A binder for this site has to cover greasy side chains while also satisfying the polar groups among them. The target is a PIN domain nuclease from a toxin-antitoxin system of the Bacteroidota/Chlorobiota group. The surface in question, largely helical, mixes phenylalanines and isoleucines with amides, charges and exposed backbone. Burying its hydrocarbon is favorable, but a polar group stripped of water needs a new partner.

The target sequence is: MPFLLDTHTFIWFINGDPNLPKGVIKEIQSLKNQCFISIASIWEIAIKSKLGKLSFSGGFDKLEEFLTENQIEILPITFNHIQTLNELDFQHRDPFDRILIAQGISEKITILTMDQNFKLYNVTVLW

The starting binder, a nanobody of 113 residues, is: EVQLVESGGGVVQPGGSLRLSCVASRIKFSVIVLAWYRQTPGNQRDWLATINIFSDTSYADSVKGRFTVSRDNAKNTVYLQMNSLRPEDTALYYCRDERLGYWGQGTLVTVSS

Computed backbone of the complex, before any changes:
Amino acid sequence: MPFLLDTHTFIWFINGDPNLPKGVIKEIQSLKNQCFISIASIWEIAIKSKLGKLSFSGGFDKLEEFLTENQIEILPITFNHIQTLNELDFQHRDPFDRILIAQGISEKITILTMDQNFKLYNVTVLW
Amino acid sequence: EVQLVESGGGVVQPGGSLRLSCVASRIKFSVIVLAWYRQTPGNQRDWLATINIFSDTSYADSVKGRFTVSRDNAKNTVYLQMNSLRPEDTALYYCRDERLGYWGQGTLVTVSS
């Protein structure tokens, strides 16, 4: 089953943060599932890391190696994703969340997120 | 669910060395955090060492400098290299998936003269 990790879910996973539920960990670690991270989440991580607002084990330089070794695929942003984004109501304003929601709707991918605001949209979430 | 199988236990003289293996199956191995524990009769399992997904390691003070944990993702295996073994290292040794709490069956290490 394909899953799209939101930025916080991904960071909690690589840092071993106890806030990540065991049910979500089980889905990410399962051989039955393909995990994706949006290029938008990589961009968000780069910004927050540079600003000192985000730290994670191994540093940014290790991120590409981790994604490759764990078969976590980067989901690029397409024009169709932007068309979906343009049609979203402004129920919240985080641009990174909004593009993830648009990608989840457009690709019909379940998003692994704790954020209740995602439930306001026509996207499947798991937590 | 993950399946963990330890091996490499045996009898060794004080001052000797052993290498334990933990093979994990039914899981994406590169994303698990594995730890080694040991247990003597009548006691709780004691944490020894942990290796995370970036191969960063940590050790209990009792084994630091003598034991080394490592991983080989191509073989789905975590190793515990045990050097300068002492009689008090005699125990049943377990590996554990630290995130989900699954245990292996254990492998016995006996250090005796």

Residues are numbered sequentially along each chain, with no antibody numbering scheme. Every structure and outcome here is a model's prediction, and none has been checked by experiment. Each variant is made from the best design so far and compared with it.

We begin with K28T, in the binder's CDR1 loop. Lys28 hydrogen bonds to the backbone of target Ile28 and Asn33, makes a main-chain hydrogen bond with Gln29, and lies against target Gln29, Ser30 and Leu31. The edit is predicted to be damaging. No reliable bound structure emerges, so the new contacts are unknown. Threonine is probably too short to reach the backbone groups that lysine serves.

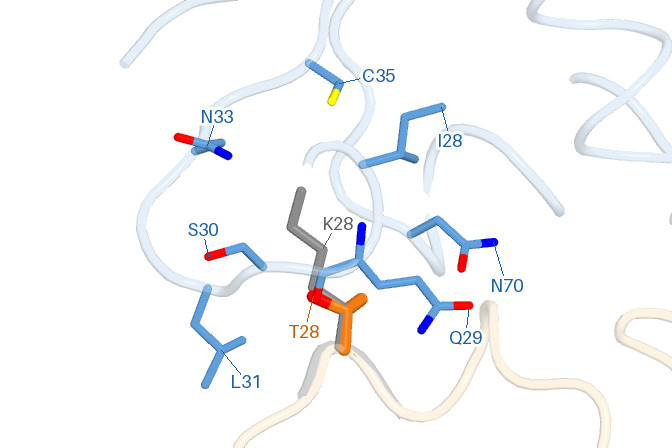
K28T beside target Ile28, Gln29, Ser30, Leu31 and Asn33, with the old side chain in gray, the new one in orange and target residues in blue. These views use one predicted model apiece and draw its polar contacts as dashes; the text counts only contacts that most of the models share.

F54T moves to CDR2, where the binder's Phe54 rests against target Ile14, Ser57, Gly58, Lys62 and Phe66. The prediction is that this edit is damaging, and the model cannot place the variant with confidence. A small, polar side chain presumably cannot cover the stretch of surface spanned by a broad ring.

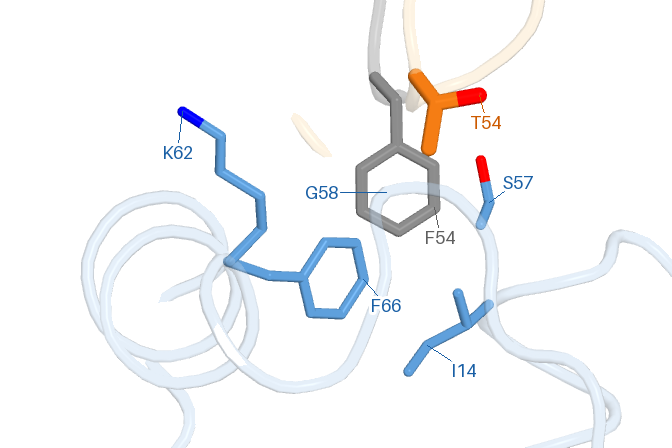
F54T with target Ile14, Ser57, Gly58, Lys62 and Phe66.

In CDR3, L100F replaces a leucine that touches Lys22 and Ile25 on a target helix. Phenylalanine is predicted to be damaging here, and its binding arrangement remains uncertain. Both residues are hydrophobic, so shape is the likely issue: a rigid, flat ring may not settle where a compact, branched chain does.

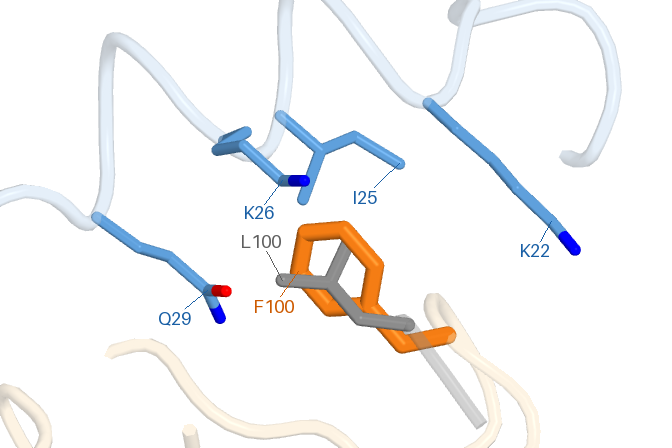
L100F with target Lys22, Ile25, Lys26 and Gln29.

V33I adds a methylene group to a CDR1 residue, Val33, that has no consistent contact with the target. This is predicted to be strongly advantageous, and the variant becomes the best design so far. Ile33 only grazes target Gly16, but the binder's Asp97 and Arg99 now each hydrogen bond to target Gln29. The extra bulk may act indirectly, helping to position CDR3. Notice that an edit can alter contacts beyond its own.

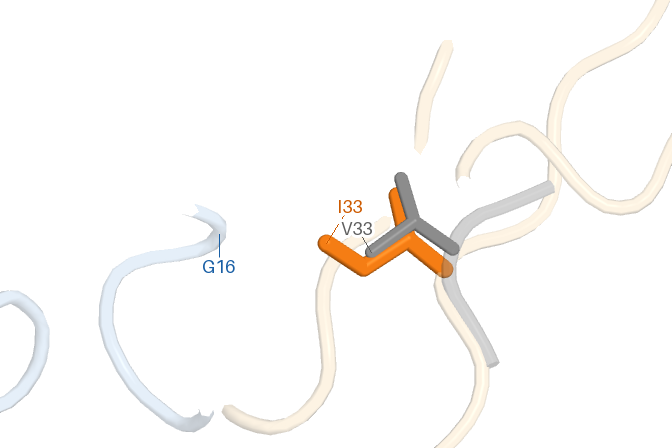
V33I with target Gly16.

With Ile33 in place, K28R exchanges one positive side chain for another at the lysine that bonds to the backbone of target Ile28, Gln29 and Asn33. Conservative as it looks, the edit is predicted to be damaging. Arginine keeps the backbone bonds to Gln29 and Asn33, trades the one to Ile28 for one to target Ser30, and touches Asn70. Elsewhere, binder Asn73 gains a hydrogen bond to target Glu69, while Arg99 loses its bond to Gln29. Charge alone seems insufficient, perhaps because lysine's compact ammonium tip fits here better than a wide guanidinium group.

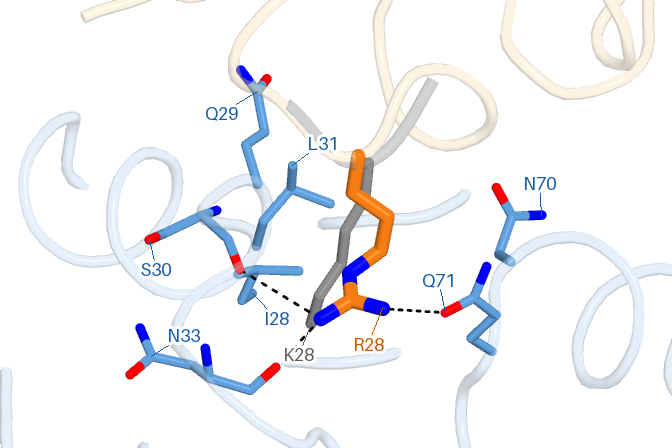
K28R with target Ile28, Gln29, Ser30, Asn33 and Asn70.

R99Q alters the CDR3 arginine that lies on target Phe13 and Ile25 and hydrogen bonds to the Phe13 backbone and to Gln29. The change is predicted to be damaging. Glutamine keeps the interactions with Ile25 and Gln29 but loses those with Phe13, and binder Asp97 no longer bonds to Gln29. The shorter, neutral side chain apparently cannot reach the Phe13 backbone.

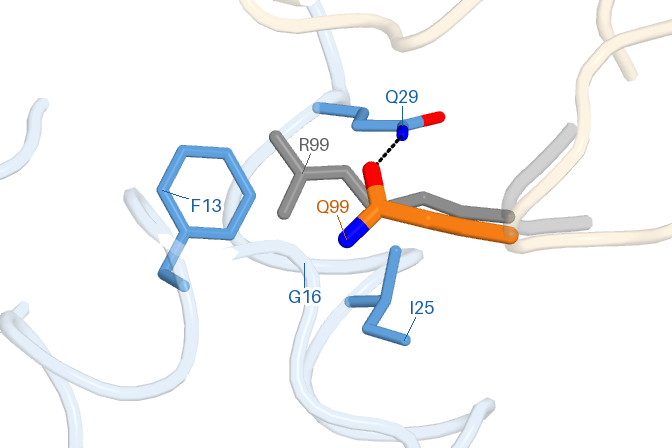
R99Q with target Phe13, Gly16, Ile25 and Gln29.

K28I puts pure hydrocarbon in place of the binder lysine that runs along target Gln29, Ser30 and Leu31 and bonds to the Ile28 and Asn33 backbone. It is predicted to be severely damaging, with no dependable model of the complex. Isoleucine could offer some packing, but its side chain donates no hydrogen bonds and would probably leave those backbone groups without a partner.

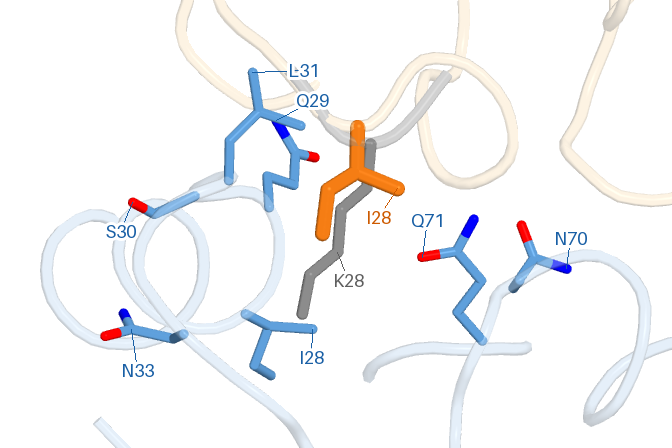
K28I with target Ile28, Gln29, Ser30, Leu31 and Asn33.

K28T now appears in the Ile33 background, where Lys28 has the same backbone partners as at the start: target Ile28, Gln29 and Asn33. Here the edit is predicted to be highly damaging, and again the binder cannot be placed reliably. The gain from Ile33 does not seem to free the design from needing lysine's reach.

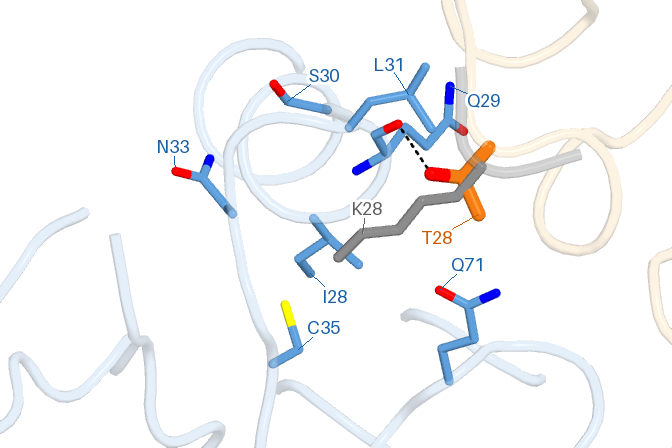
K28T with target Ile28, Gln29, Leu31, Asn33 and Cys35.

Back in CDR2, I53N swaps an isoleucine that contacts target Ile14 and Phe66 for an amide of similar size. The edit is predicted to be damaging. Asn53 still touches Phe66 and forms a hydrogen bond to the Ile14 backbone, while binder Asp97 loses its bond to Gln29. A new hydrogen bond need not be a net gain: this one probably fails to repay the lost hydrophobic packing and the cost of taking an amide out of water.

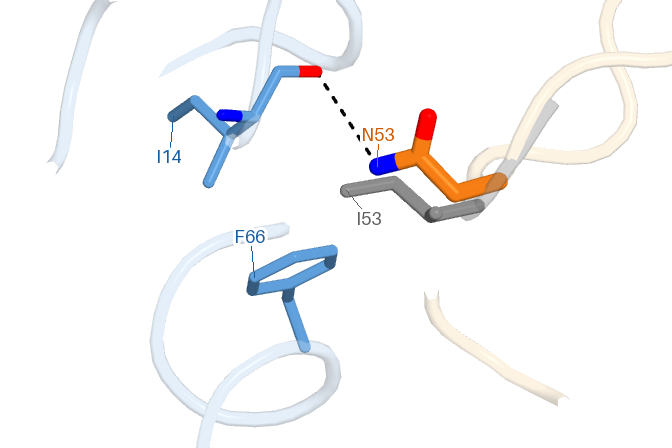
I53N with target Ile14 and Phe66.

I32T shortens a CDR1 isoleucine that leans on target Gln29 and gives it a hydroxyl group. It is predicted to be tolerated, with essentially no change, so the best design so far keeps Ile32. Threonine makes only faint contact with Gln29, which suggests that close packing at this spot contributes little.

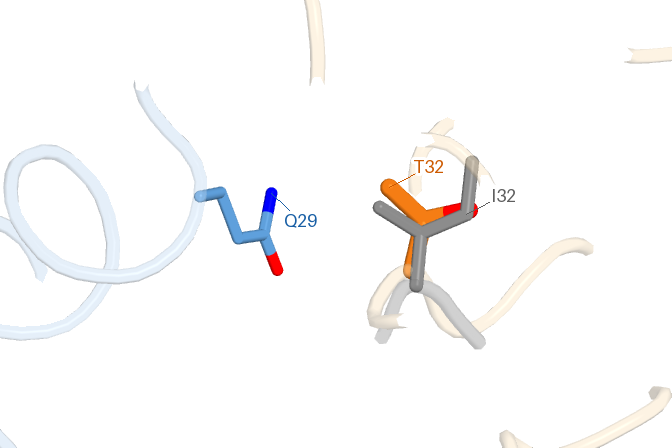
I32T with target Gln29.

F54V replaces the binder ring that now covers target Ile14, Ser57, Gly58 and Phe66 with a small hydrophobic side chain. The result is predicted to be severely damaging, and no trustworthy bound arrangement is found. Valine has roughly threonine's shape without the hydroxyl, so polarity alone cannot account for the earlier result. Together, the two variants point to a need for the ring's size or flat face.

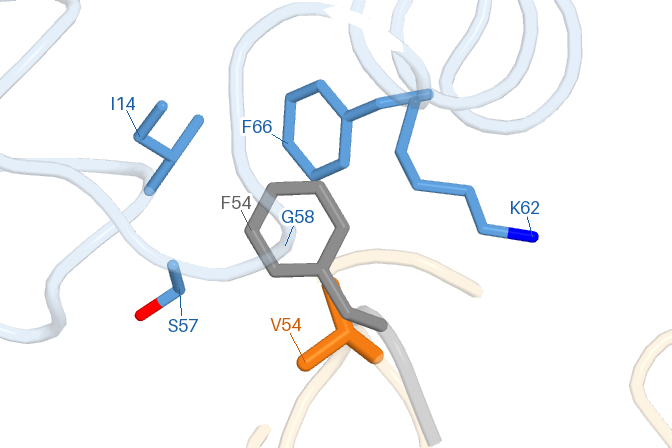
F54V with target Ile14, Ser57, Gly58, Lys62 and Phe66.

I27A trims the binder's Ile27, which sits against target Gln29, down to a methyl group. This edit is predicted to be strongly advantageous, and it joins V33I in the best design so far. Ala27 merely brushes target Gln29 and Leu31, and binder Arg99 loses its hydrogen bond to Gln29. These contacts do not explain the gain. One possibility is that less bulk lets CDR1 sit more comfortably around the neighboring Lys28.

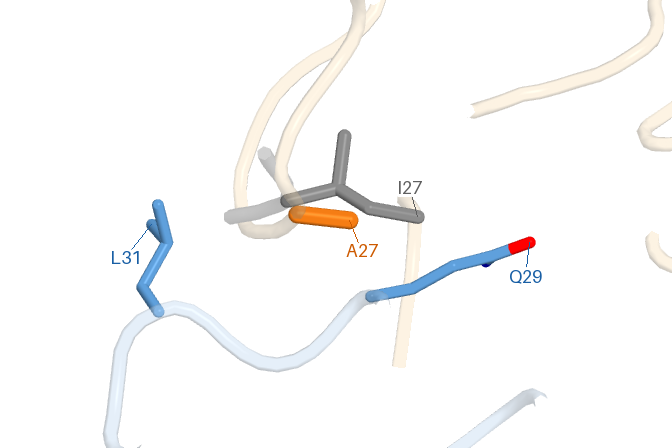
I27A with target Gln29 and Leu31.

In the design carrying Ala27 and Ile33, I32L moves the branch point of a side chain that now only skims target Gln29. Leucine is predicted to be tolerated, making no appreciable difference, and is not carried forward. It fits more closely against Gln29, and the bond from binder Arg99 to Gln29 returns. Neither interaction seems to count for much.

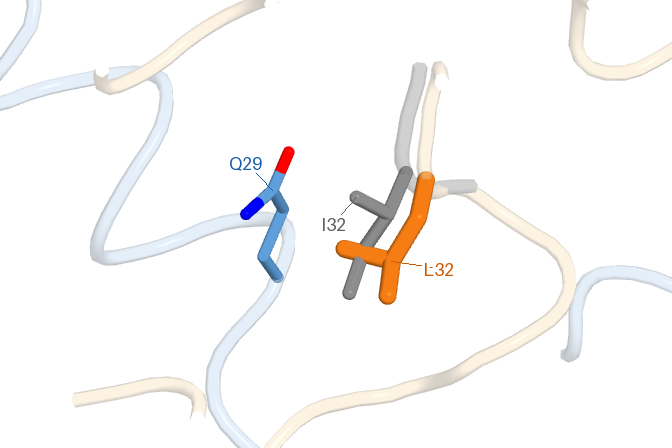
I32L with target Gln29.

I32V shortens the same isoleucine, with its marginal contact to target Gln29, by one carbon. The edit is predicted to be highly damaging. Valine touches Gln29 just as lightly, so the contacts offer no explanation. Size alone is also a poor guide, since the similarly small threonine is tolerated, although that comparison is made before I27A.

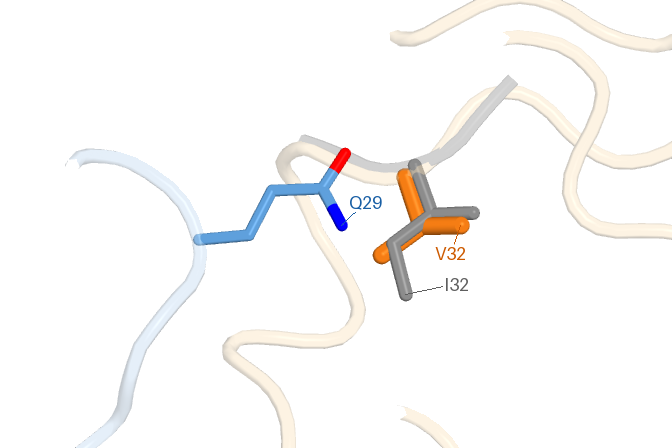
I32V with target Gln29.

R99Y brings an aromatic ring to the CDR3 position where arginine rests on target Phe13 and Ile25 and bonds to the Phe13 backbone. Tyrosine is predicted to be severely damaging, and the model settles on no convincing complex. Although a ring might seem a good match for these greasy neighbors, it probably cannot follow arginine's flexible path and deliver a donor to the same backbone group.

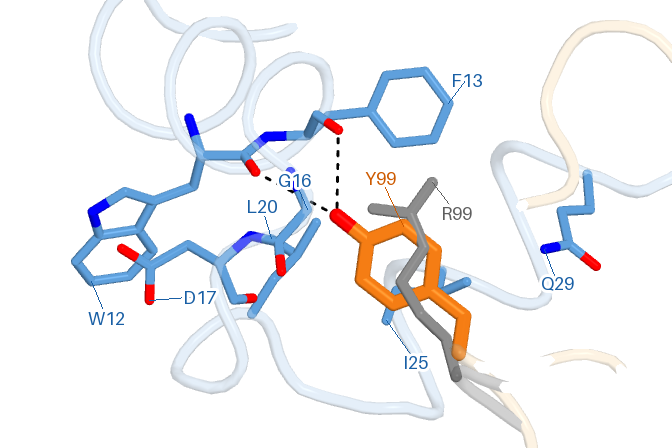
R99Y with target Trp12, Phe13, Gly16, Ile25 and Gln29.

I53L replaces the binder isoleucine that meets target Ile14 and Phe66 with its isomer. The swap is predicted to be tolerated, with about the same outcome, and Ile53 stays. Leucine keeps the Phe66 contact and touches Phe13 in place of Ile14. Set beside the asparagine variant, this suggests that hydrophobic character matters more here than exact branching.

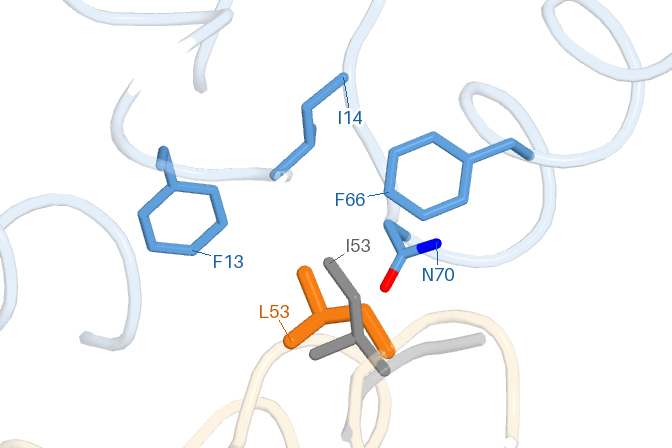
I53L with target Phe13, Ile14, Phe66 and Asn70.

L100Y changes the CDR3 leucine, which now lies along target Lys22, Ile25 and Lys26. It is predicted to be highly damaging, and the variant has no well-defined binding mode of its own. As with phenylalanine, the likely difficulty is fitting a large, rigid ring against this helix, and adding a hydroxyl offers no rescue.

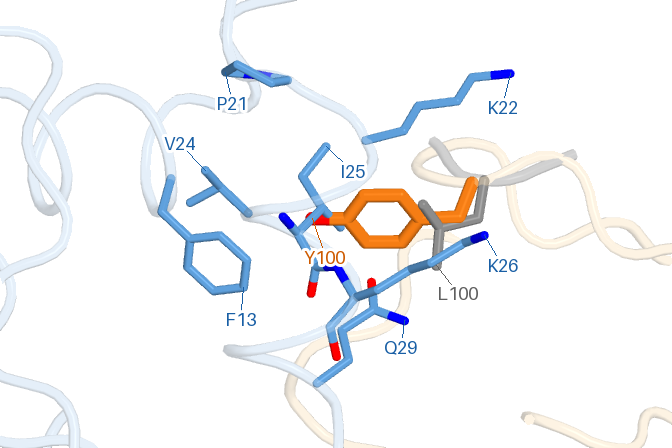
L100Y laid onto the earlier design's pose, with target Phe13, Lys22, Ile25 and Lys26.

R99K keeps the positive charge of the binder arginine that bonds to the target's Phe13 backbone and touches Phe13 and Ile25. Even so, it is predicted to be severely damaging. Lysine stays on Ile25, but it leaves Phe13 to lie against Gly16 and bond to that residue's backbone. Taken with glutamine and tyrosine, this suggests that the site depends on arginine's particular length and flat, hydrogen-bonding tip.

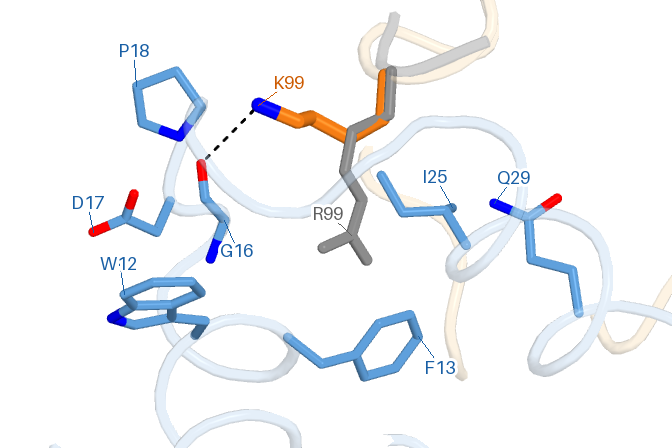
R99K with target Phe13, Gly16, Asp17 and Ile25.

D56Y replaces a CDR2 aspartate that has only glancing contact with target Ser57. Tyrosine is predicted to be highly damaging. It makes slight contact with Ser57 and Gly58, which does little to explain so large an effect. The aspartate may help shape the loop that presents Phe54, though that is conjecture.

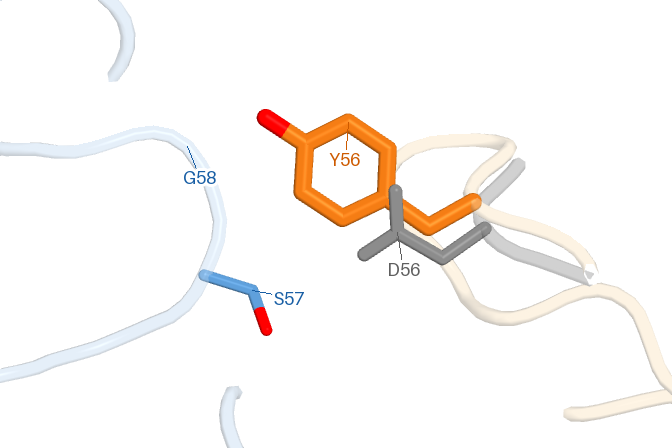
D56Y with target Ser57 and Gly58.

The best design overall carries V33I and I27A. It is predicted to be a large improvement on the start, with moderate confidence in the modelled interface.

Its sequence is: EVQLVESGGGVVQPGGSLRLSCVASRAKFSVIILAWYRQTPGNQRDWLATINIFSDTSYADSVKGRFTVSRDNAKNTVYLQMNSLRPEDTALYYCRDERLGYWGQGTLVTVSS

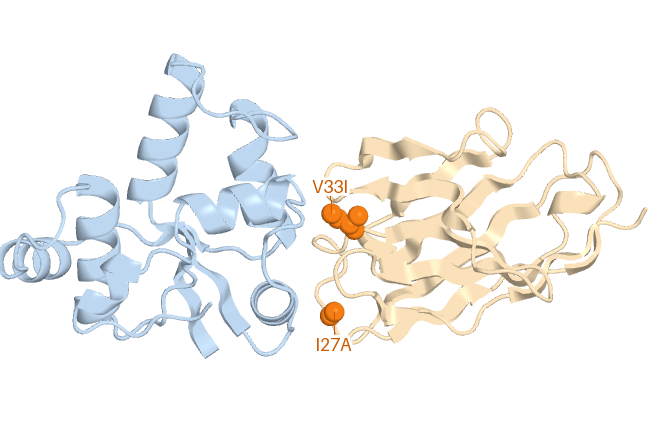
The whole final complex, with the target in pale blue, the binder in pale orange and the side chains changed by I27A and V33I as orange spheres.

For this target, the predictions favor a binder that pairs well-placed hydrogen bonds to the backbone with hydrophobic side chains of suitable shape. In CDR1, they favor lysine at position 28, reaching the backbone of target Ile28 and Asn33, over threonine, isoleucine or arginine. In CDR3, they favor arginine at 99, lying across target Phe13 and Ile25 and bonding to the Phe13 backbone, over glutamine, tyrosine or lysine. The two basic residues are not interchangeable at either position.

For the hydrophobic contacts, the predictions favor phenylalanine at binder position 54, over target Ile14 and Phe66, and isoleucine or leucine beside it at 53. At 100, they favor leucine against target Lys22, Ile25 and Lys26. Small side chains at 54, asparagine at 53 and aromatic rings at 100 are best avoided. The binder's Ser30 and Val31 also hydrogen bond to target Asn70, and its Asp97 to Gln29, but their importance is untested because none is edited.

At the margins, the predictions favor alanine at binder position 27 and isoleucine at 33, and argue against valine at 32 and tyrosine at 56. These residues hardly touch the target, yet their predicted effects are large, so the edges of this interface deserve as much care as its center.